The target, a restriction endonuclease domain-containing protein from Microcystis aeruginosa, has this sequence: MINPIETLYKGIRFRSRLEARWAVFLDALNFKFVYEPDGYDLDGTWYLPDFWVPDWKAFLEIKPEQPTQEQMDKCQHLSTVTGHSVLLIAGQPWIDEYTVFLFQQEIPSQPEDEDDGPGFTWTPLEFAQDRKDDRVIWLWNDEYGGTSFYVPPDPYPRWGDTYPLTKEWASNIVKAFEAARQERFNT

The starting design is a 67-residue minibinder: KLSKEELEELKKELEKTKEKVTDEESYRYYVRKFAKKARSSKNKQLTQIYSIMIAQLMKVRRRLLRQ

The predicted pose of the binder on its target:
């Protein structure tokens, strides 16, 4: 396994180029982030997530390869302790080269809602854009659906009657992937 | 916790399934099969393992789509 190369981007020294590319993705979508926020003691194990994204009320954990079961446990533990979402993202910030595992605080489901995905993800997801409101971000899988993950604050809510587009229809997400891929990081 | 033998059986199941995913119909069938197992399991380790296995099938589908 090749050691990550530290990458400078907008005055931040990222521990890997992959993390820096995901930061470019967030910038291109106009989401502020905190790189390596505070760490957390998870039952005697120290854990430092890669990003905090305030608008999403979520932590991000970036991995170059498919996560181990242990890494998924830590993400779930972090979500349970903090009450915030955790996105474990495996891969590159461009189409068909990443997968998102969503972790949320476990909430008892109603019997008729057992299949809606509680605090554990059981299917991998991808970013998708709402069909009618491109400010709404879904985490979605064509086989099992998903959830509207981010709905911007708005005095007149405009989501809720939509079906997310596939990833090839999500124009602002596609543009953010292009920005992340094209970034040269000073060299 | 799953035993070493149980983990190896799951790895073998995944590799065999990857060979059977040759088109969208077979992809959909096996993704739904693994998702049903993940959803029905009360063992969080199993749920996570099947989720990881689904992600592997997504990678197979992506390669097929590029051909």
């Amino acid at each position: 396994m090749i050691n990550p190369i530290e990458t400078l981007y907008k005055g931040i020294r990222f521990r890997s180029r992959l993390e820096a590319r995901w930061a470019v993705f967030l910038d291109a979508l106009n989401f502020k982030f905190v790189y390596e926020p505070d760490g957390y003691d998870l039952d005697g194990t120290w854990y430092l997530p890669d990003f905090w994204v305030p608008d999403w009320k979520a932590f991000l954990e970036i991995k170059p390869e498919q996560p181990t079961q242990e890494q998924m446990d830590k993400c779930q533990h972090l979500s349970t302790v903090t009450g915030h979402s955790v996105l474990l993202i495996a891969g590159q910030p461009w189409i068909d080269e990443y997968t998102v595992f969503l972790f949320q605080q476990e909430i008892p489901s109603q019997p008729e809602d057992e299949d809606d995905g509680p605090g554990f993800t059981w299917t991998p997801l991808e970013f998708a854009q709402d069909r009618k409101d491109d400010r709404v971000i879904w985490l979605w899988n064509d086989e099992y659906g998903g959830t509207s993950f981010y709905v911007p604050p708005d005095p007149y809510p405009r989501w809720g009657d939509t079906y997310p587009l596939t990833k090839e229809w999500a124009s602002n997400i596609v543009k953010a992937f292009e920005a992340a891929r094209q970034e040269r990081f000073n060299t | 916790k799953l035993s070493k033998e149980e983990l190896e059986e799951l790895k073998k199941e995944l590799e065999k399934t990857k060979e059977k995913v040759t088109d969208e119909e077979s992809y959909r069938y096996y993704v739904r099969k693994f998702a049903k197992k993940a959803r029905s399991s009360k063992n969080k380790q199993l749920t996570q393992i099947y989720s990881i296995m689904i992600a592997q099938l997504m990678k197979v589908r992506r390669r097929l789509l590029r051909q």

The binder's second and third helices lie against a site that mixes nonpolar target residues (Met72, Phe101, Trp122, Pro124) with acidic ones (Asp73, Asp96, Glu97, Glu106, Glu126, Glu143). All structures and outcomes here are computed predictions, with no binding measurements behind them. Each candidate is made from, and compared with, the current lead, which at first is the starting design.

Q: Consider R28E, R32K and S41T together. Binder Arg28 and Arg32 both form salt bridges with target Glu143, while Ser41, in a binder loop, has no steady partner. Do the edits raise, lower or preserve binding?

A: They lower predicted binding sharply, and the candidate has no reliable placement on the target. Putting a glutamate beside Glu143 plausibly turns attraction into repulsion, though the three edits cannot be judged separately.

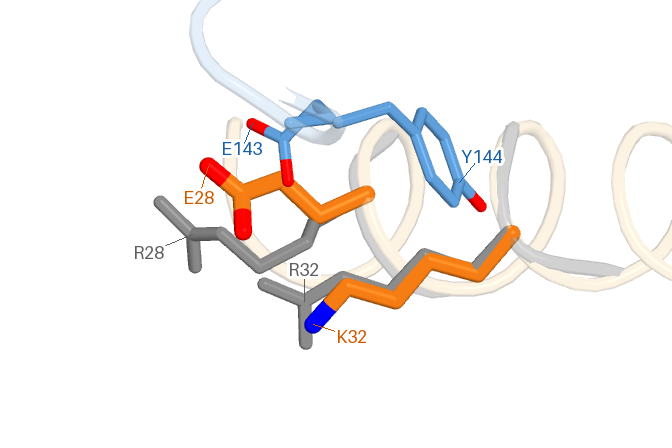
R28E and R32K are overlaid on the earlier pose, with old side chains gray, new ones orange, and target Glu143 and Tyr144 blue. Dashes in these pictures mark polar contacts in a single prediction; the discussion ignores those that don't recur across predictions.

Q: Gln45, in the binder's third helix, rests against target Gln69. Should Q45V be avoided?

A: Yes, predicted binding drops steeply, leaving no convincing complex. Valine is shorter, nonpolar and less comfortable in a helix, so it may be a poor substitute beside a polar target residue.

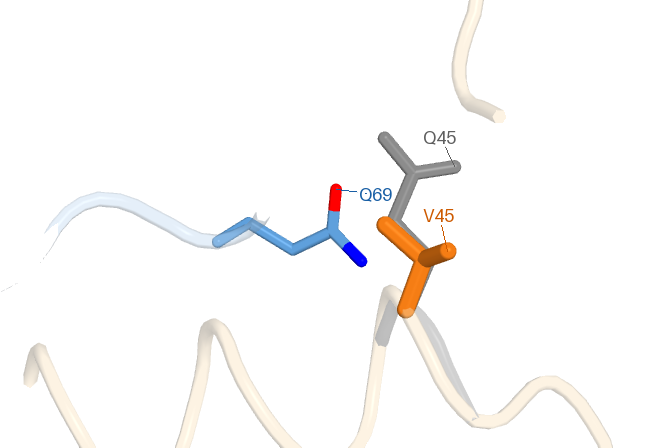
Q45V is shown on the earlier pose beside target Gln69.

Q: What's the likely effect of Q45L, which replaces the same neighbor of target Gln69 with leucine?

A: Likely a large loss in predicted binding, again without a dependable pose. Leucine suits helices well, so helix preference cannot explain both results. The shared problem may be the loss of glutamine's polar amide.

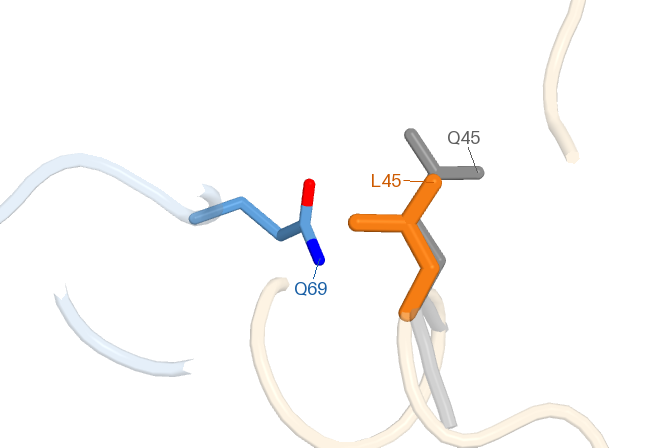
Q45L is shown on the earlier pose beside target Gln69.

Q: Binder Arg32 pairs with target Glu143, Lys44 pairs with target Glu106, and Gln45 touches target Gln69. How do R32A, K44E and Q45R change affinity?

A: They probably lower it greatly, according to the prediction, which cannot place the binder with confidence. Both salt-bridging side chains are replaced, one by an acid, which may be costly on this acidic surface. Each edit's share is unknown.

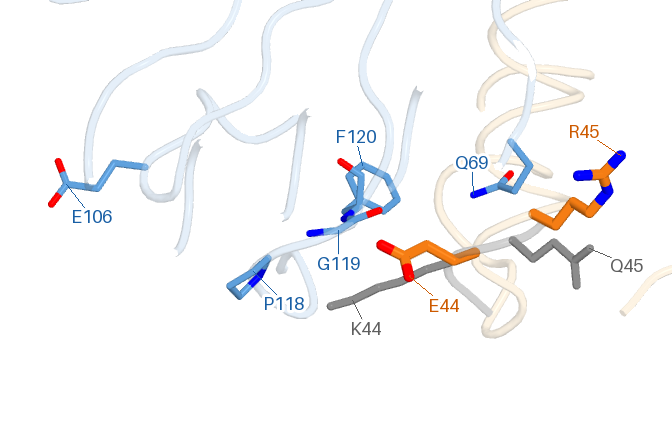
K44E and Q45R appear with target Gln69, Glu106 and Phe120.

Q: Ile54, in the binder's third helix, sits against target Pro124. Does I54V strengthen the binder's hold?

A: No, modelled binding gets much weaker, and no trustworthy pose emerges. Valine is only one carbon smaller, which suggests that the fit against the proline ring depends on isoleucine's reach.

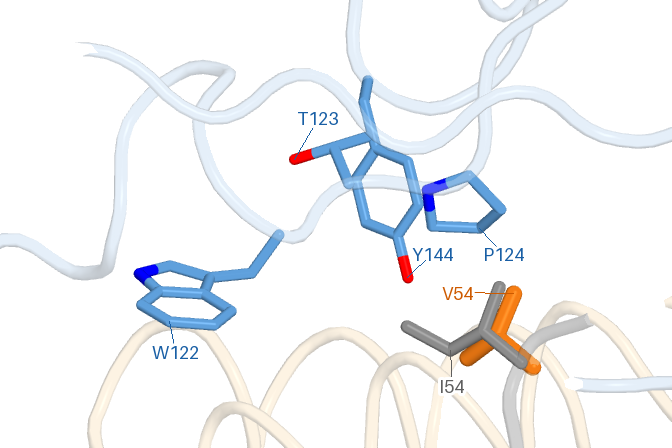
I54V appears with target Trp122, Thr123, Pro124 and Tyr144.

Q: Consider K44I, at the third-helix lysine that forms a salt bridge with target Glu106. Does it raise, lower or preserve binding?

A: It lowers predicted binding a great deal, and the binder's position becomes uncertain. Isoleucine cannot pair with a carboxylate, so the missing charge is a reasonable explanation.

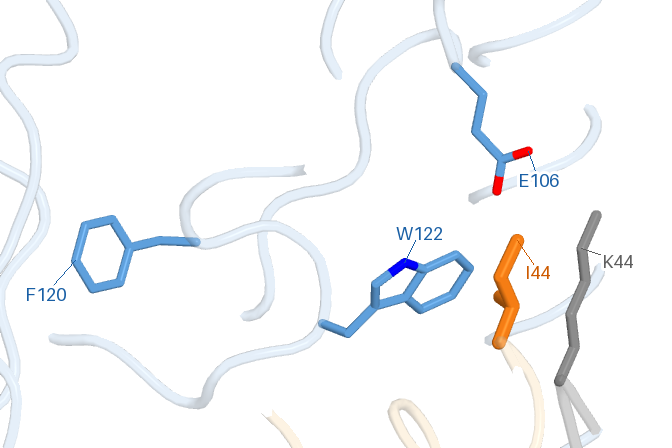
K44I is drawn with target Glu106, Phe120 and Trp122.

Q: Binder Arg32 pairs with target Glu143, and Met58 lies against target Pro124 and Glu126. Binder Arg62 touches the target's Asp96, hydrogen-bonds to its Tyr98 backbone and pairs with its Glu126. Should the combination of R32K, M58I and R62D be avoided?

A: Yes, computed binding falls heavily, with no well-defined complex. R62D is a natural suspect because it puts an acid among acids, but the other edits may contribute.

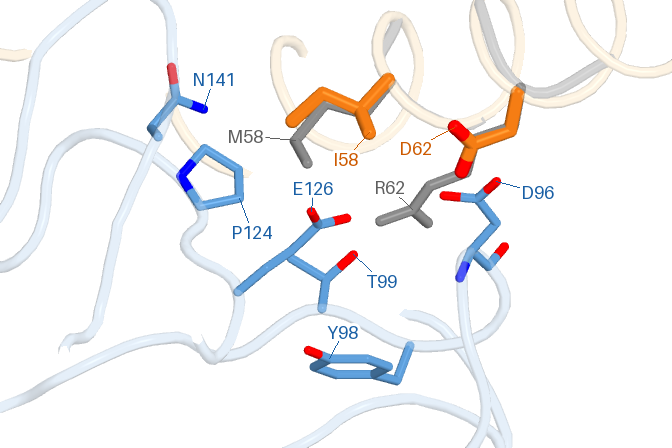
M58I and R62D are overlaid on the earlier pose near target Asp96, Tyr98, Pro124 and Glu126.

Q: Binder Tyr27 grazes target Glu143, Ser51 rests on target Trp122, and Met58 meets target Pro124 and Glu126. What's the likely effect of Y27F, S51A and M58K?

A: Likely a major loss in modelled binding. The candidate finds no clear pose. It gives up two hydroxyl groups and brings a charge next to the nonpolar proline, and any of these changes could be responsible.

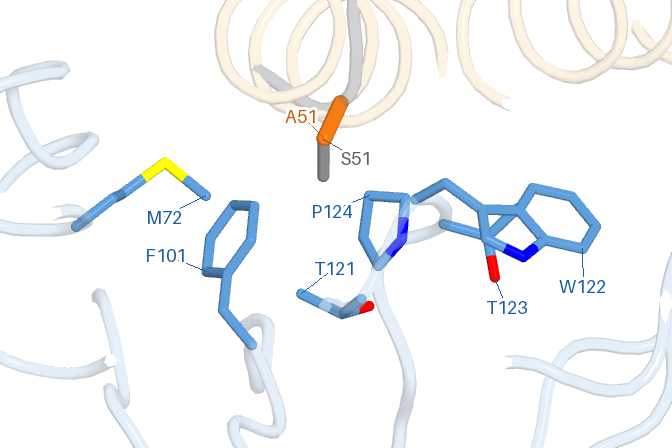
S51A is overlaid on the earlier pose near target Met72, Phe101, Trp122 and Pro124.

Q: In the binder's second helix, Lys36 has no steady partner and Arg39 touches target Asp115. In the third, Gln48 hydrogen-bonds to target Gln69 and Asp73 and touches Met72. How do K36R, R39K and Q48Y change affinity?

A: They probably raise it, with a large predicted gain. Binder Tyr48 lies against target Gln69, Met72 and Asp73 and keeps the hydrogen bond to Asp73. Binder Lys39 now meets target Trp122, while Arg36 has no lasting contact. Tyrosine may help by offering a broad ring while still bonding through its hydroxyl, but its effect is not isolated. All three edits carry forward into the current lead.

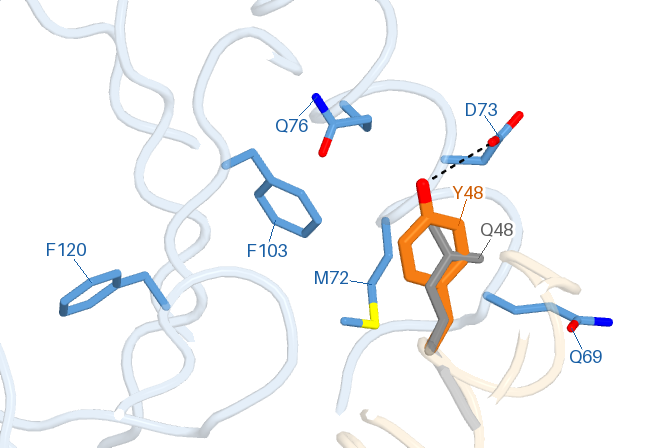
Q48Y is drawn with target Gln69, Met72 and Asp73.

Q: In the current lead, Met58 of the third helix rests on target Pro124. Does M58N strengthen the binder's hold?

A: No, binding is predicted to be far weaker, and the binder cannot be placed reliably. Short, polar asparagine probably cannot cover the proline as a long, nonpolar methionine does.

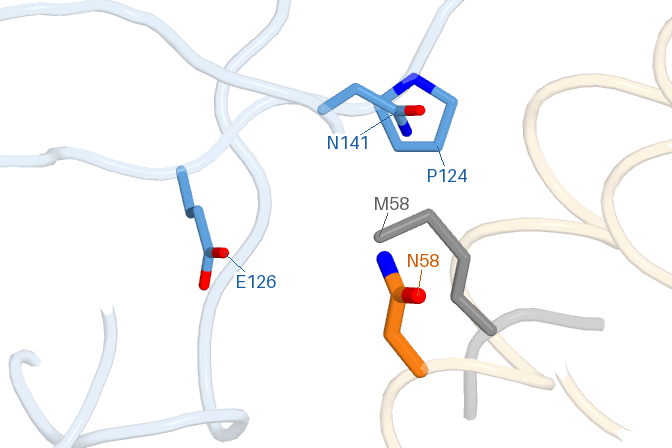
M58N appears with target Pro124, Glu126 and Asn141.

Q: Consider K59R, at a third-helix lysine that only brushes target Gln66. Does it raise, lower or preserve binding?

A: It lowers computed binding markedly. Binder Arg59 makes only a glancing contact with target Ala90. Trading one faint contact for another does not explain so large a loss.

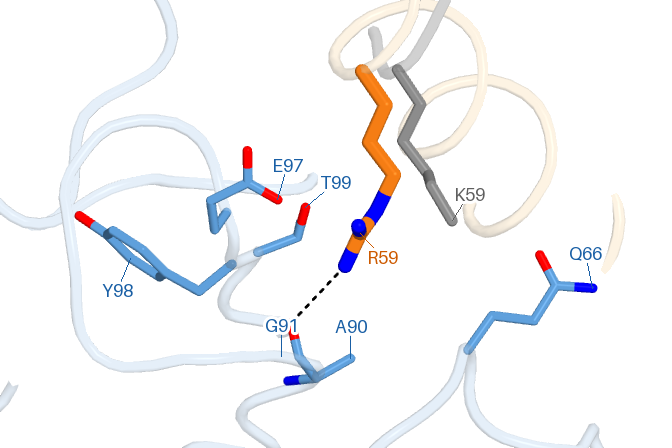
K59R appears with target Gln66, Ala90, Glu97 and Thr99.

Q: Binder Arg28 pairs with target Glu143, and Ile52 touches target Met72. Binder Arg62 forms salt bridges with target Asp96 and Glu126 and hydrogen-bonds to the backbone of Asp96 and Tyr98. Should the combination of R28V, I52R and R62L be avoided?

A: Yes, expected binding drops sharply, with no credible pose. Two arginines that pair with acids are removed, and another appears at a nonpolar contact. Each change could plausibly hurt.

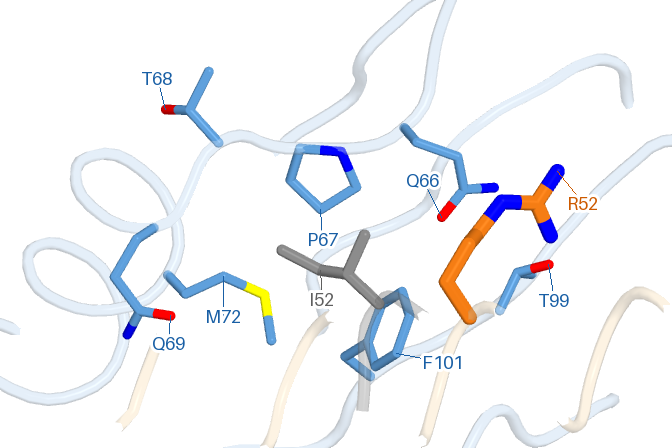
I52R is drawn with target Gln66, Pro67, Met72 and Phe101.

Q: The binder's Arg32 pairs with target Glu143, its Arg62 with target Asp96 and Glu126, and its Arg66 with target Glu97. What's the likely effect of R32E, R62I and R66K?

A: Likely a severe loss in predicted binding, and the arrangement of the complex is left uncertain. Reversing one positive charge and removing another probably spoils the match to the target's acids. Whether lysine alone would serve at position 66 remains open.

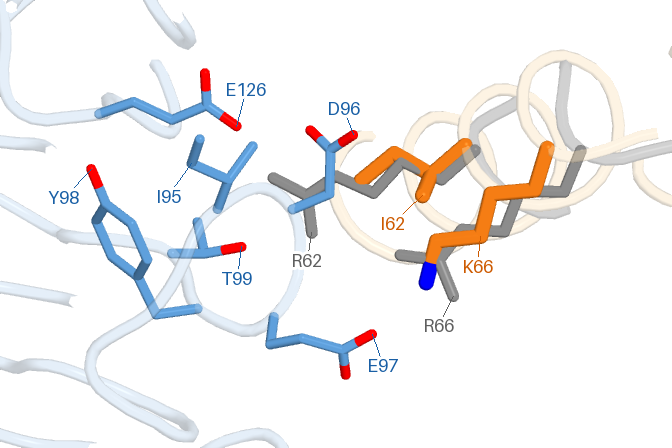
R62I and R66K are overlaid on the earlier pose near target Asp96, Glu97, Tyr98 and Glu126.

Q: Binder Lys44 pairs with target Glu106, Ile54 touches target Pro124, and Arg62 engages target Asp96, Tyr98 and Glu126. How do K44R, I54M and R62M change affinity?

A: They probably lower it, by a wide computed margin. Binder Arg44 only skims target Gln69 and Asp73, Met54 lies against target Thr123 and Pro124, and Met62 touches target Asp96 without arginine's polar bonds. Among other changes, binder Tyr48 trades target Asp73 for Pro67 and Thr68. The lost salt bridges may outweigh the new contacts, though no single edit can be blamed.

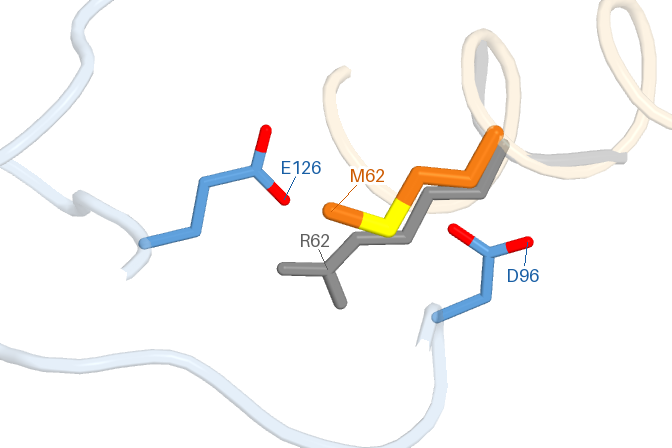
R62M appears with target Asp96 and Glu126, with the old binder overlaid on the new pose.

Q: Arg66, near the end of the binder's third helix, forms a salt bridge with target Glu97. Does R66E strengthen the binder's hold?

A: No, modelled binding becomes much weaker, and no pose is convincing. The new glutamate is probably repelled by the target loop that carries Asp96 and Glu97.

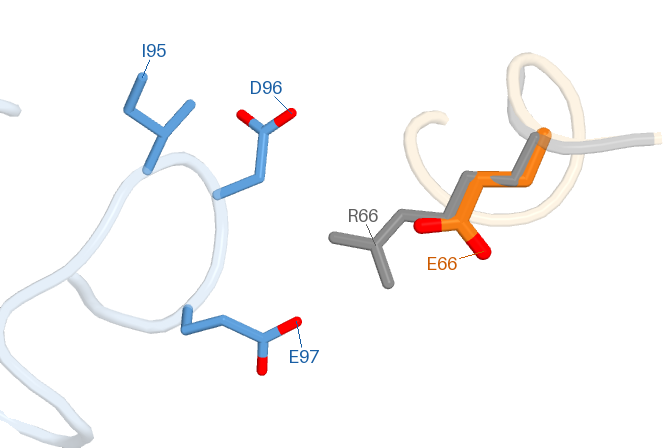
R66E is overlaid on the earlier pose beside target Ile95, Asp96 and Glu97.

Q: Consider K1A, R28I and R36I. Binder Lys1 and Arg36 have no steady target contacts, while Arg28 both rests against target Glu143 and pairs with its charge. Do the edits raise, lower or preserve binding?

A: They lower predicted binding greatly. Binder Ile28 still touches Glu143 but cannot form the salt bridge, and the other two positions remain without partners. The lost bridge is the most visible explanation, although reduced positive charge overall could also matter.

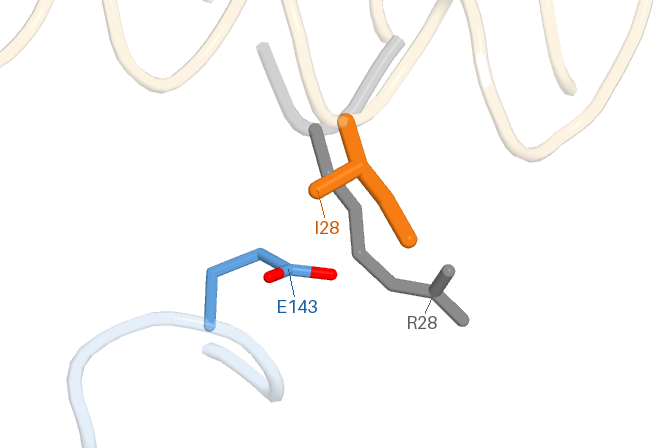
R28I is drawn beside target Glu143.

Q: Binder Arg62 bonds to the target backbone at Asp96 and Tyr98 and pairs with the Asp96 and Glu126 side chains. Should R62F be avoided?

A: Yes, computed binding drops steeply. Binder Phe62 merely leans on Asp96. Elsewhere, binder Tyr48 and Ile52 pick up target Pro67 while losing Asp73 and Met72, respectively. This single edit suggests that bulk cannot replace arginine's charge and hydrogen bonds, consistent with every other replacement tried here.

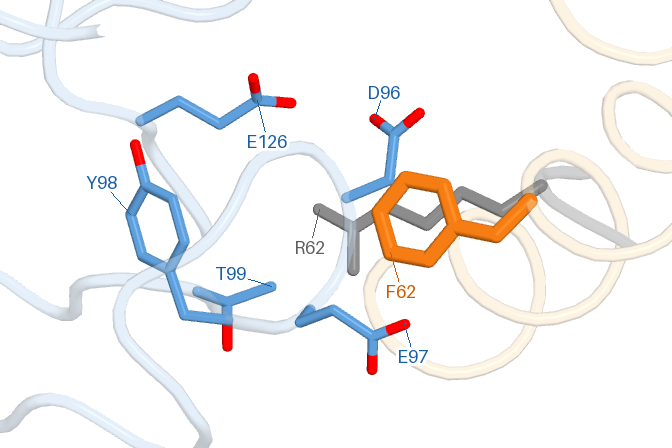
R62F appears with target Asp96, Tyr98 and Glu126.

Q: Binder Lys59 makes only slight contact with target Gln66. What's the likely effect of K59I?

A: Likely a gain in predicted binding. Binder Ile59 nestles against target Glu97 and Thr99, and the pose shifts. Binder Tyr27 gains a hydrogen bond to target Asn141, Ala38 reaches target Phe120, and Lys44 meets target Trp122. Binder Val31, Tyr48 and Ile49 lose contact with target Tyr144, Asp73 and Gln69, respectively. A compact, nonpolar side chain may fit here better than lysine or arginine, though some of the benefit could come from the shift. The edit is kept in the current lead.

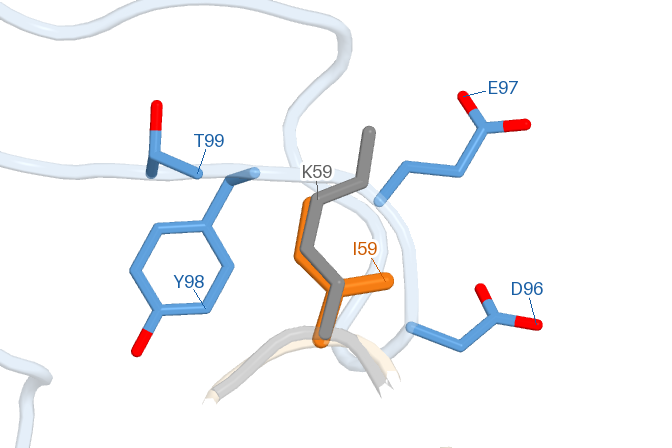
K59I appears with target Glu97 and Thr99, with the old binder overlaid on the new pose.

The best design overall carries K36R, R39K, Q48Y and K59I. Its interface is modelled with confidence, and it is predicted to bind far better than the start. Its sequence is: KLSKEELEELKKELEKTKEKVTDEESYRYYVRKFARKAKSSKNKQLTYIYSIMIAQLMIVRRRLLRQ

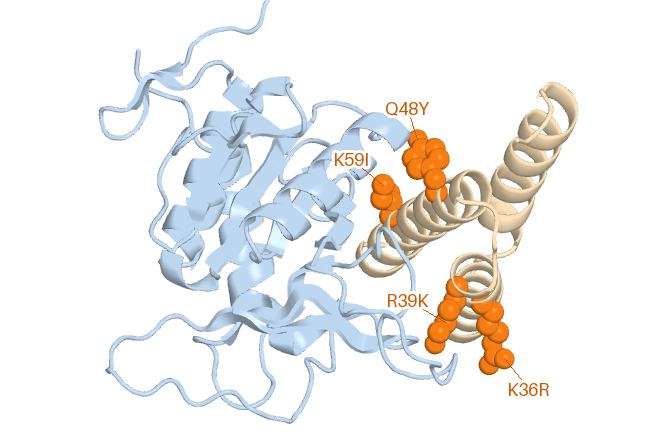
The whole final complex shows the target in pale blue, the binder in pale orange, and side chains that differ from the start as orange spheres.

For this target, the predictions favor a binder with positive side chains around a closely fitted, largely nonpolar center. Arginine is best supported at binder position 62, where in the final complex it pairs with target Glu126 and bonds to the backbone of Ile95 and Tyr98. Binder Arg66 and Lys44 end up paired with target Asp96 and Asp73, respectively. Binder Arg28 and Arg32 both engage target Glu143, although neither is tested alone.

In the center, the predictions favor binder Ile54 and Met58 against target Pro124, and isoleucine at position 59 against target Glu97 and Thr99. Binder Tyr48, which finally touches target Met72 and Trp122 and bonds to the Pro67 backbone, is favored as part of a set with Arg36 and Lys39. Glutamine is preferred to valine or leucine at binder position 45.

The predictions argue against placing acids opposite the target's acidic loops, swapping salt-bridging residues for nonpolar ones, and shortening the side chains that cover target Pro124. Even mild-looking edits need care, since I54V and K59R each bring a large predicted loss.